Student: Which surface does this minibinder cover on its target, a bacterial RNA methyltransferase?

Target: MAYDKKIAEQIREVLPPTTHIEERKMFGGIAFLLDGKMSVGVLNDVLVARVAPEDAEKLLSTKGVRPMDFTGRPMKGFLYVEQEAISTKAALKKWVDRSLSYTKSLPQKKKKR

Starting binder: SNYFIERAIKATDKIAAEVEKNPEEEVDEKEVEKIIEKEEDEEIKRILRKVLKENKKKEKFMKALQEGLWLLIAKN

Folding the sequences together gives this model.
């Protein structure tokens, strides 16, 4: 199974030039990590967007936006964004910037091992 | 260096490769379980076992495996 590499390239084109982003290819997708935390990604032919859980309800009212789930259980703060909702560069950039801003606001975890 | 994310990716890659190489339309549960048993992280094992228990056909299994990986990444 493969992900839509065109969407991934479009994400790269709208990323801020000074943001520390790591890419992680994985089965069926690619994740863009900001400081080790998932922010946006591609799963098959849709955008995966991480947003503040409190904002997700309002964002779900947007055409082409669906909750991301696992075995029928919603993943809080994770949205599928269909291609109709990212059909322009400006629309995609808005989604990417929203997710990056949310991820940047998350507290850093410190783990000792 | 996020060991949890890297372990989750590695485990799902191994399972996906096992399922992809089998020409049958149904998942070989015994072979996938062998891979899951080698995982030390209990949350990774729990998610992967749920995928295996609930999805017998290859296509649905691969979709659920993808979603399970994203759930694991989200826990980090």

Tutor: It covers a largely hydrophobic face of strands and adjoining loops. Binder helix 4 lies across the middle, with helix 1 near the target's Phe27 and helix 3 near the target's Phe70. All structures and binding effects here are computed predictions, not measurements.

Student: What happens with proline in place of the binder's Glu54 and isoleucine in place of Ala64?

Tutor: The pair is predicted to bind more weakly, so the starting design stays. Helix 3 loses its packing on target Phe70 and Thr71, while position 64 still only grazes that phenylalanine. Proline may distort the helix, though the edits are not separated.

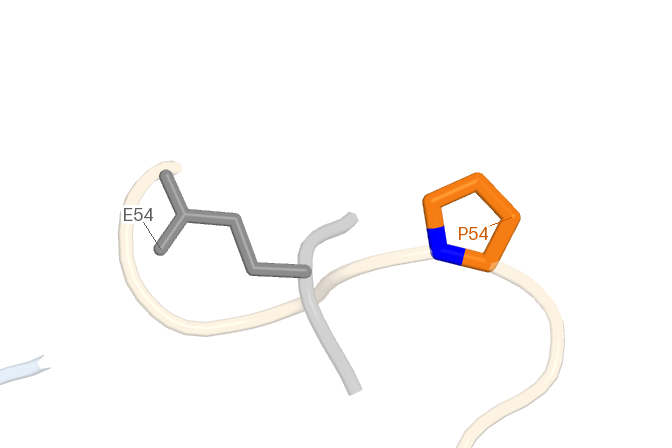
Proline in place of Glu54, with the old binder overlaid on the new pose and no target residue near enough to draw; close-ups show old side chains gray, new ones orange and target residues blue. Only one of the repeated predictions is pictured each time, with dashes for its possible hydrogen bonds; the text goes by what most predictions agree on, which may be fewer bonds.

Student: And glycine in place of Ala64?

Tutor: The score is about level, and the edit is dropped. Either residue only brushes target Phe70, so the methyl group seems to contribute little.

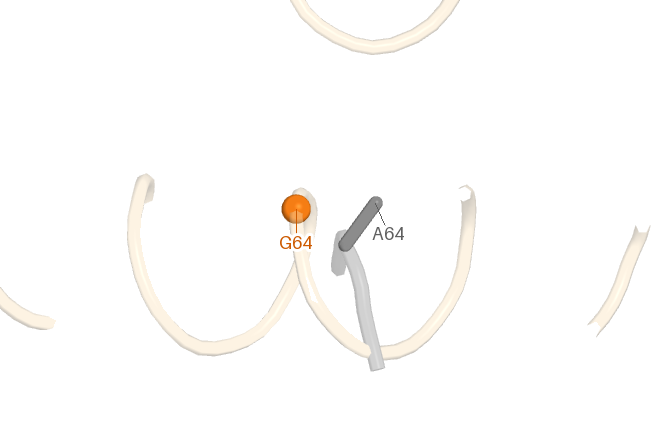
Glycine in place of Ala64, with no target residue near enough to draw.

Student: What about asparagine in place of Lys63 with valine in place of Gln66?

Tutor: Predicted binding is essentially unchanged, and neither is kept. Valine covers target Met1, Phe27 and Leu43 as glutamine does, and asparagine adds only a glancing touch on Met1.

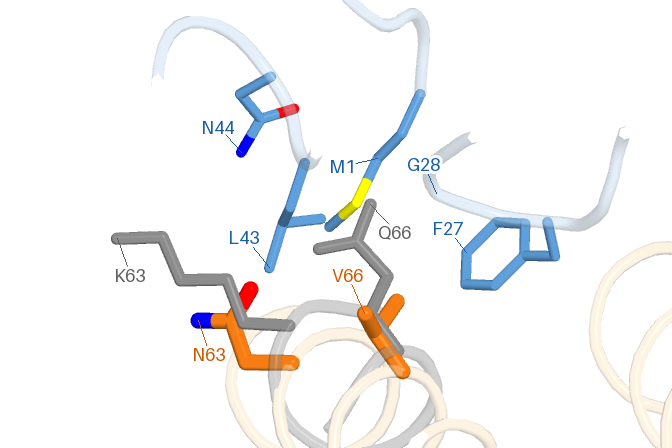
Asparagine in place of Lys63 and valine in place of Gln66, with target Met1, Phe27 and Leu43.

Student: Glycine in place of Ala74?

Tutor: This is expected to be a stronger binder and becomes the best design so far. Alanine rests on target Phe78, whereas glycine forms a backbone hydrogen bond to target Arg50, as does binder Asn76. Removing the methyl group probably lets the end of helix 4 settle closer.

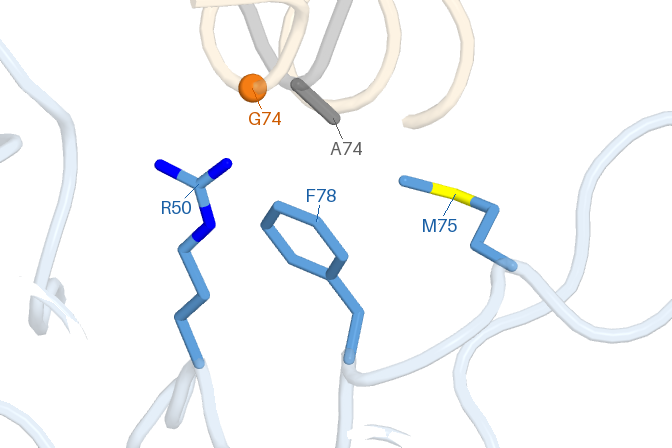
Glycine in place of Ala74, with target Arg50, Met75 and Phe78.

Student: How do methionine in place of Ser1 and glutamate in place of Leu65 fare?

Tutor: They are computed to be neutral and are left behind. Position 1 loses a faint contact with target Lys109, and binder residues 65 and 66 leave target Phe27. Binder Glu20 and Asp13 pick up target Phe27 and Met26 respectively, perhaps compensating.

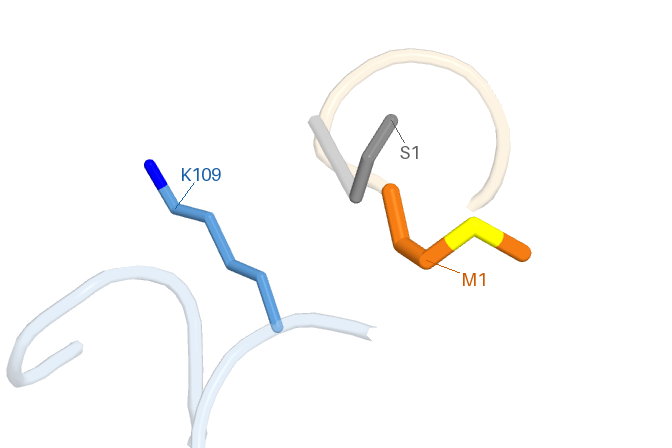
Methionine in place of Ser1, with target Lys109.

Student: Arginine in place of Lys63?

Tutor: It is expected to bind about as well, so lysine stays. Both are positively charged, and neither holds a lasting contact with the target.

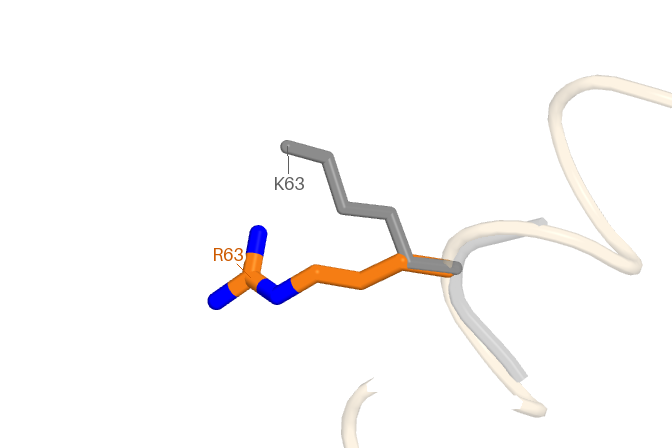
Arginine in place of Lys63, with no target residue near enough to draw.

Student: What does tyrosine in place of Gly74 do?

Tutor: It is predicted to bind far more weakly, so glycine remains. The ring lies against target Arg50 and Phe78, but both backbone hydrogen bonds to Arg50 disappear, and binder Trp70 leaves target Leu43. With glycine ahead of alanine and well ahead of tyrosine, space here appears tight.

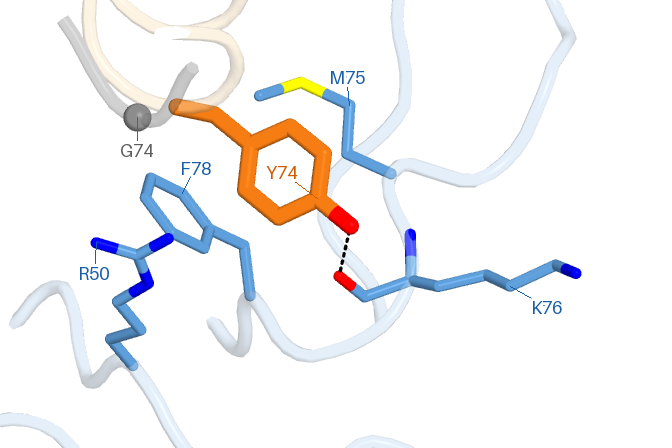
Tyrosine in place of Gly74, with target Arg50, Met75 and Phe78.

Student: And isoleucine in place of Leu71?

Tutor: That is inferior by the score and is discarded. Both residues sit against target Phe70 and Met75, so the contacts don't explain it. Isoleucine branches nearer the backbone, which may suit the helix or this patch less well.

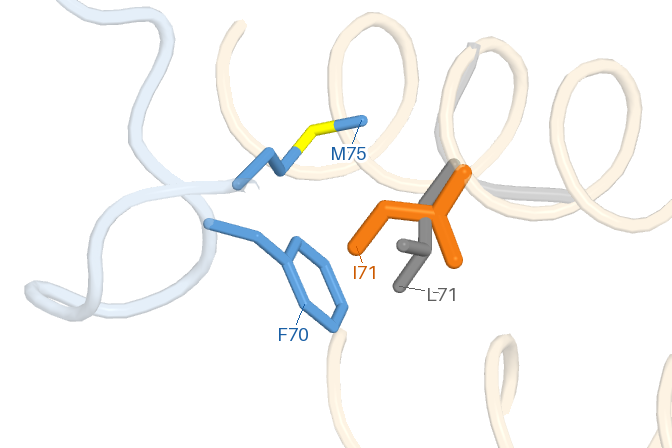
Isoleucine in place of Leu71, with target Phe70 and Met75.

Student: Phenylalanine in place of Trp70?

Tutor: The edit is computed to be favorable and joins Gly74 in the best design so far. The smaller ring gives up target Ile30 and Gly41 but keeps Met26, Ala31, Met38, Leu43, Val48 and Met68. Binder Glu67 now reaches target Met68, although binder Asn76 loses its bond to target Arg50. Phenylalanine may fit this hydrophobic pocket more comfortably.

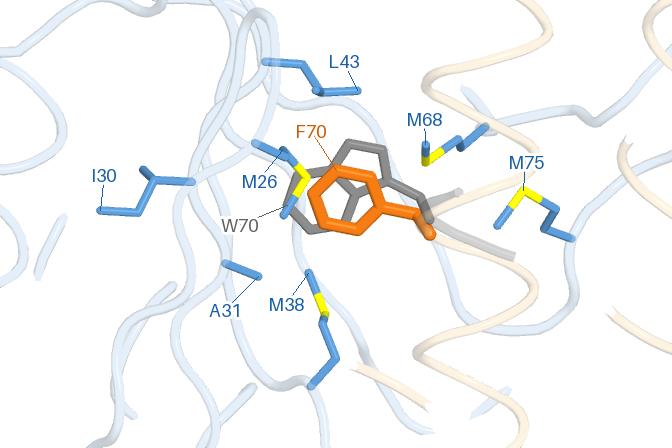
Phenylalanine in place of Trp70, with target Met26, Ala31, Met38, Leu43 and Met68.

Student: What about methionine in place of Gly68?

Tutor: This is expected to be a much weaker binder, and glycine stays. Methionine presses on target Phe70, which glycine hardly meets, but binder Lys50 loses that ring, and both Lys50 and Glu54 lose target Thr71. The added bulk probably pushes the target loop away from helix 3.

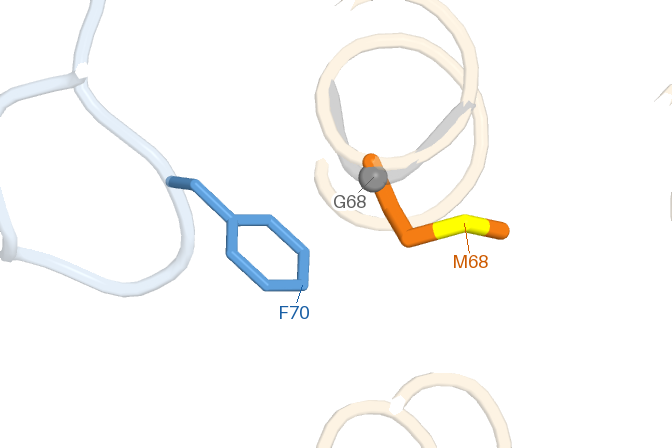
Methionine in place of Gly68, with target Phe70.

Student: Lysine in place of Glu54?

Tutor: The prediction hardly moves, and glutamate is retained. Lysine still leans on target Thr71 without glutamate's hydrogen bond, suggesting that neither that bond nor the charge matters much.

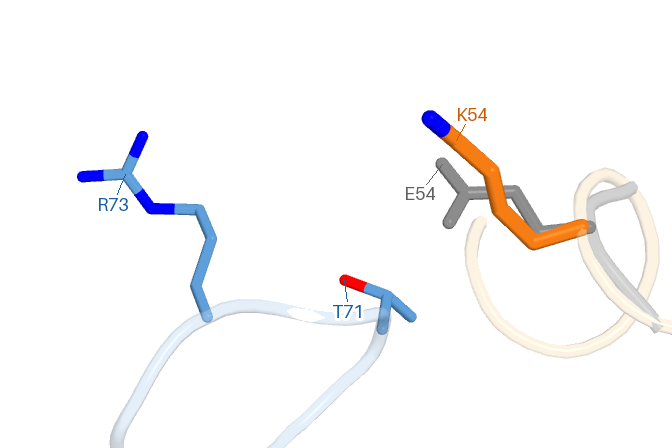
Lysine in place of Glu54, with target Thr71 and Arg73.

Student: How about aspartate in place of Glu6 with isoleucine in place of Met62?

Tutor: Together they are superior by the score, and both enter the best design so far. Aspartate preserves the salt bridge to target Arg24, and isoleucine the packing on target Phe27. Binder Leu65 leaves that ring, but Glu20 meets it, and Gln66 trades packing on it for a hydrogen bond to its backbone. Binder Glu67 also gains target Tyr80. A subtle reseating may be responsible, and neither edit can be credited alone.

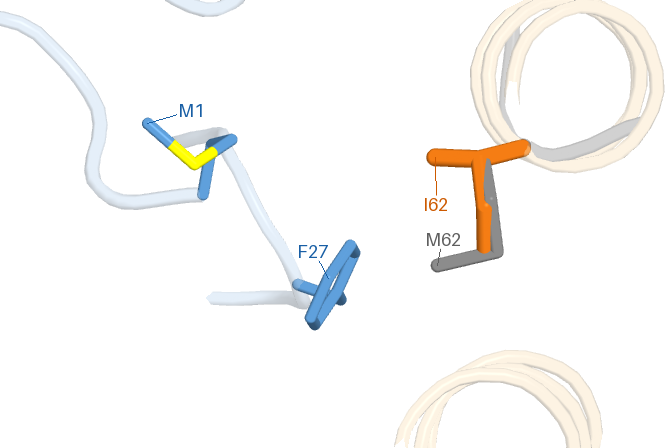
Isoleucine in place of Met62, with target Met1 and Phe27.

Student: What if lysine in place of Glu54 is combined with isoleucine in place of Leu71?

Tutor: The combination is computed to be unfavorable and is set aside. Both positions keep their partners, though binder Lys50 slips off target Thr71. The separate steps point to isoleucine as the likelier cause.

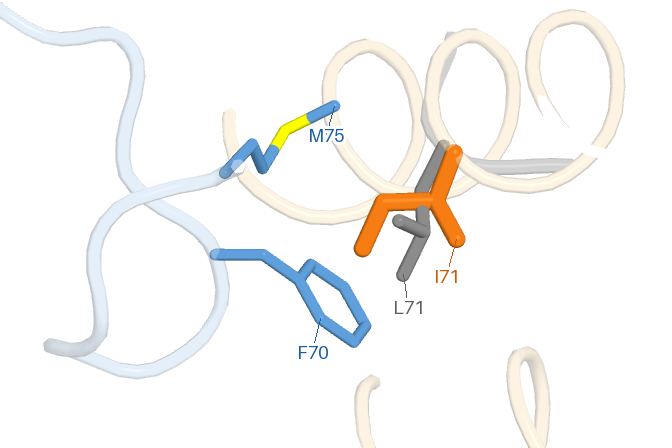
Isoleucine in place of Leu71, with target Phe70 and Met75.

Student: Glutamate in place of Asp13?

Tutor: It is predicted to bind more weakly, so aspartate stays. Aspartate hydrogen-bonds to the backbone of target Phe27, while glutamate only skims Met26 and Phe27. Binder Gln66 loses its bond to that backbone too. The charge is the same, so length seems to matter.

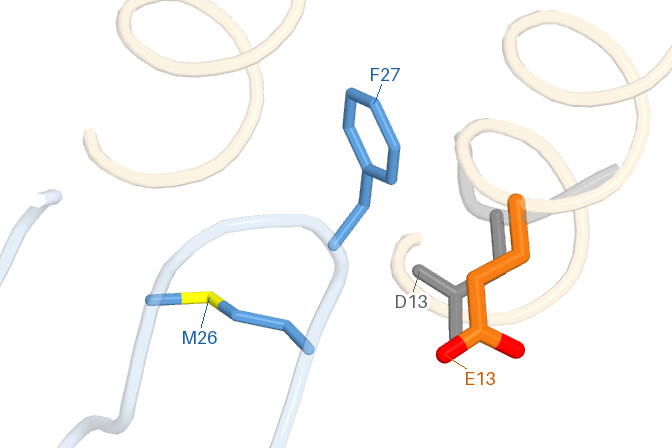
Glutamate in place of Asp13, with target Met26 and Phe27.

Student: And phenylalanine in place of Glu67 with arginine in place of the binder's Phe70?

Tutor: That is far inferior by the score and is not kept. No reliable pose emerges, so the new contacts are unknown. The pair removes a hydrogen bond to target Tyr80 and the ring that fills the hydrophobic pocket. Burying arginine there would plausibly be costly, but either edit could contribute.

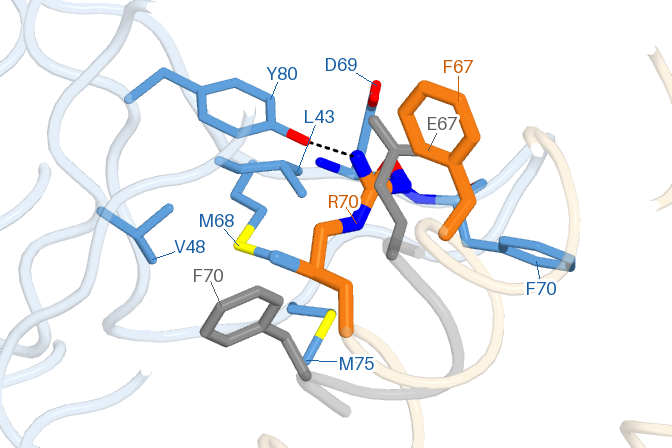
Phenylalanine in place of Glu67 and arginine in place of binder Phe70, with target Leu43, Val48, Met68 and Tyr80.

Student: What about leucine in place of both Asp13 and Glu67?

Tutor: A much weaker binder is expected, and both acids stay. Leu13 lies on target Phe27 but cannot hydrogen-bond through its side chain, and Leu67 makes only loose contacts around target Met68 and Tyr80. The bonds from binder Asp13, Gln66 and Glu67 all vanish, and extra packing elsewhere apparently cannot replace them.

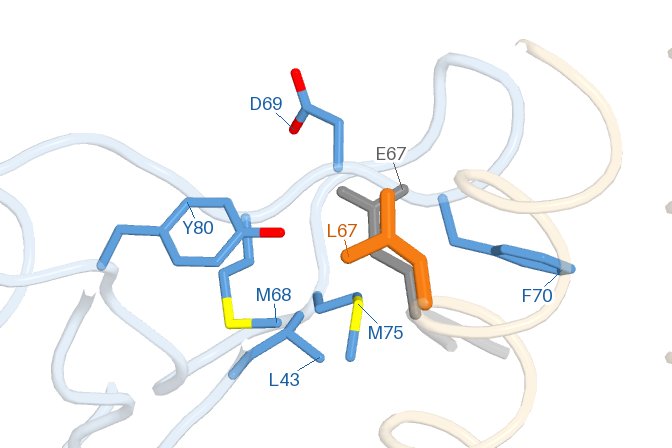
Leucine in place of Glu67, with target Leu43, Met68, Phe70 and Tyr80.

Student: Leucine in place of Ile5 with glutamate in place of Asn76?

Tutor: These are computed to be unfavorable and are dropped. Position 5 shifts from target Leu33 to Arg24. Position 76 exchanges a hydrogen bond to the backbone of target Gly36 for a slight touch on Lys37. Either loss could matter.

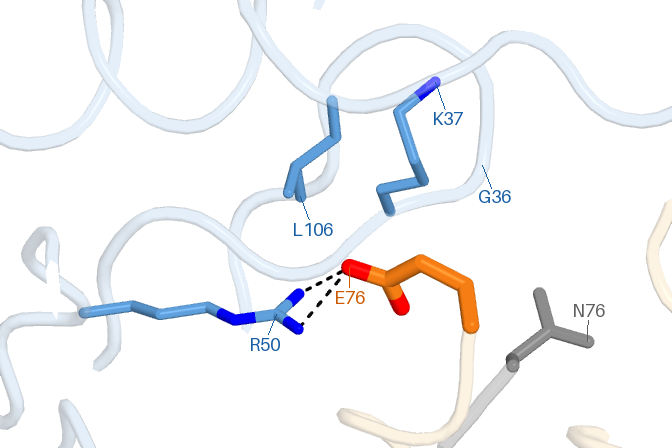
Glutamate in place of Asn76, with target Gly36, Lys37 and Arg50.

Student: Which design is best overall?

Tutor: The one carrying Asp6, Ile62, Phe70 and Gly74. It is predicted to bind far more tightly than the start, with a confidently modelled interface.

Final binder: SNYFIDRAIKATDKIAAEVEKNPEEEVDEKEVEKIIEKEEDEEIKRILRKVLKENKKKEKFIKALQEGLFLLIGKN

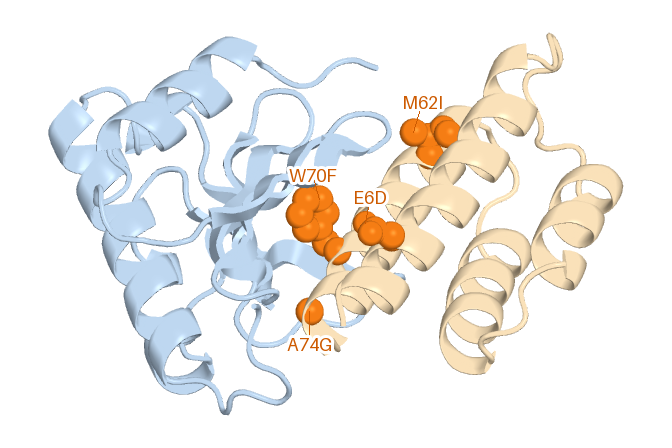
The whole final complex, with the target pale blue, the binder pale orange and side chains that differ from the start as orange spheres.

Student: So what does this target want from a binder?

Tutor: The predictions favor a hydrophobic core on helix 4: phenylalanine at binder position 70, among target Met38, Leu43, Val48 and Met68, and leucine at 71, against target Phe70 and Met75. Glycine at 68 appears to leave room for helix 3 to meet the target, and glycine at 74 lets the backbone reach target Arg50.

Around that core, they favor well-placed polar groups, especially binder Asp13 at the backbone of target Phe27. With less direct evidence, they also favor binder Asp6 at target Arg24, Glu67 at target Tyr80 and Asn76 at target Gly36, plus nonpolar Ile62 on target Phe27. Position 63 is tolerant, and 54 accepts either charge. They disfavor bulk at 68 or 74, isoleucine at 71 and a longer acid at 13, and probably also charge in the pocket, proline in helix 3 and greasy replacements for the hydrogen-bonding acids.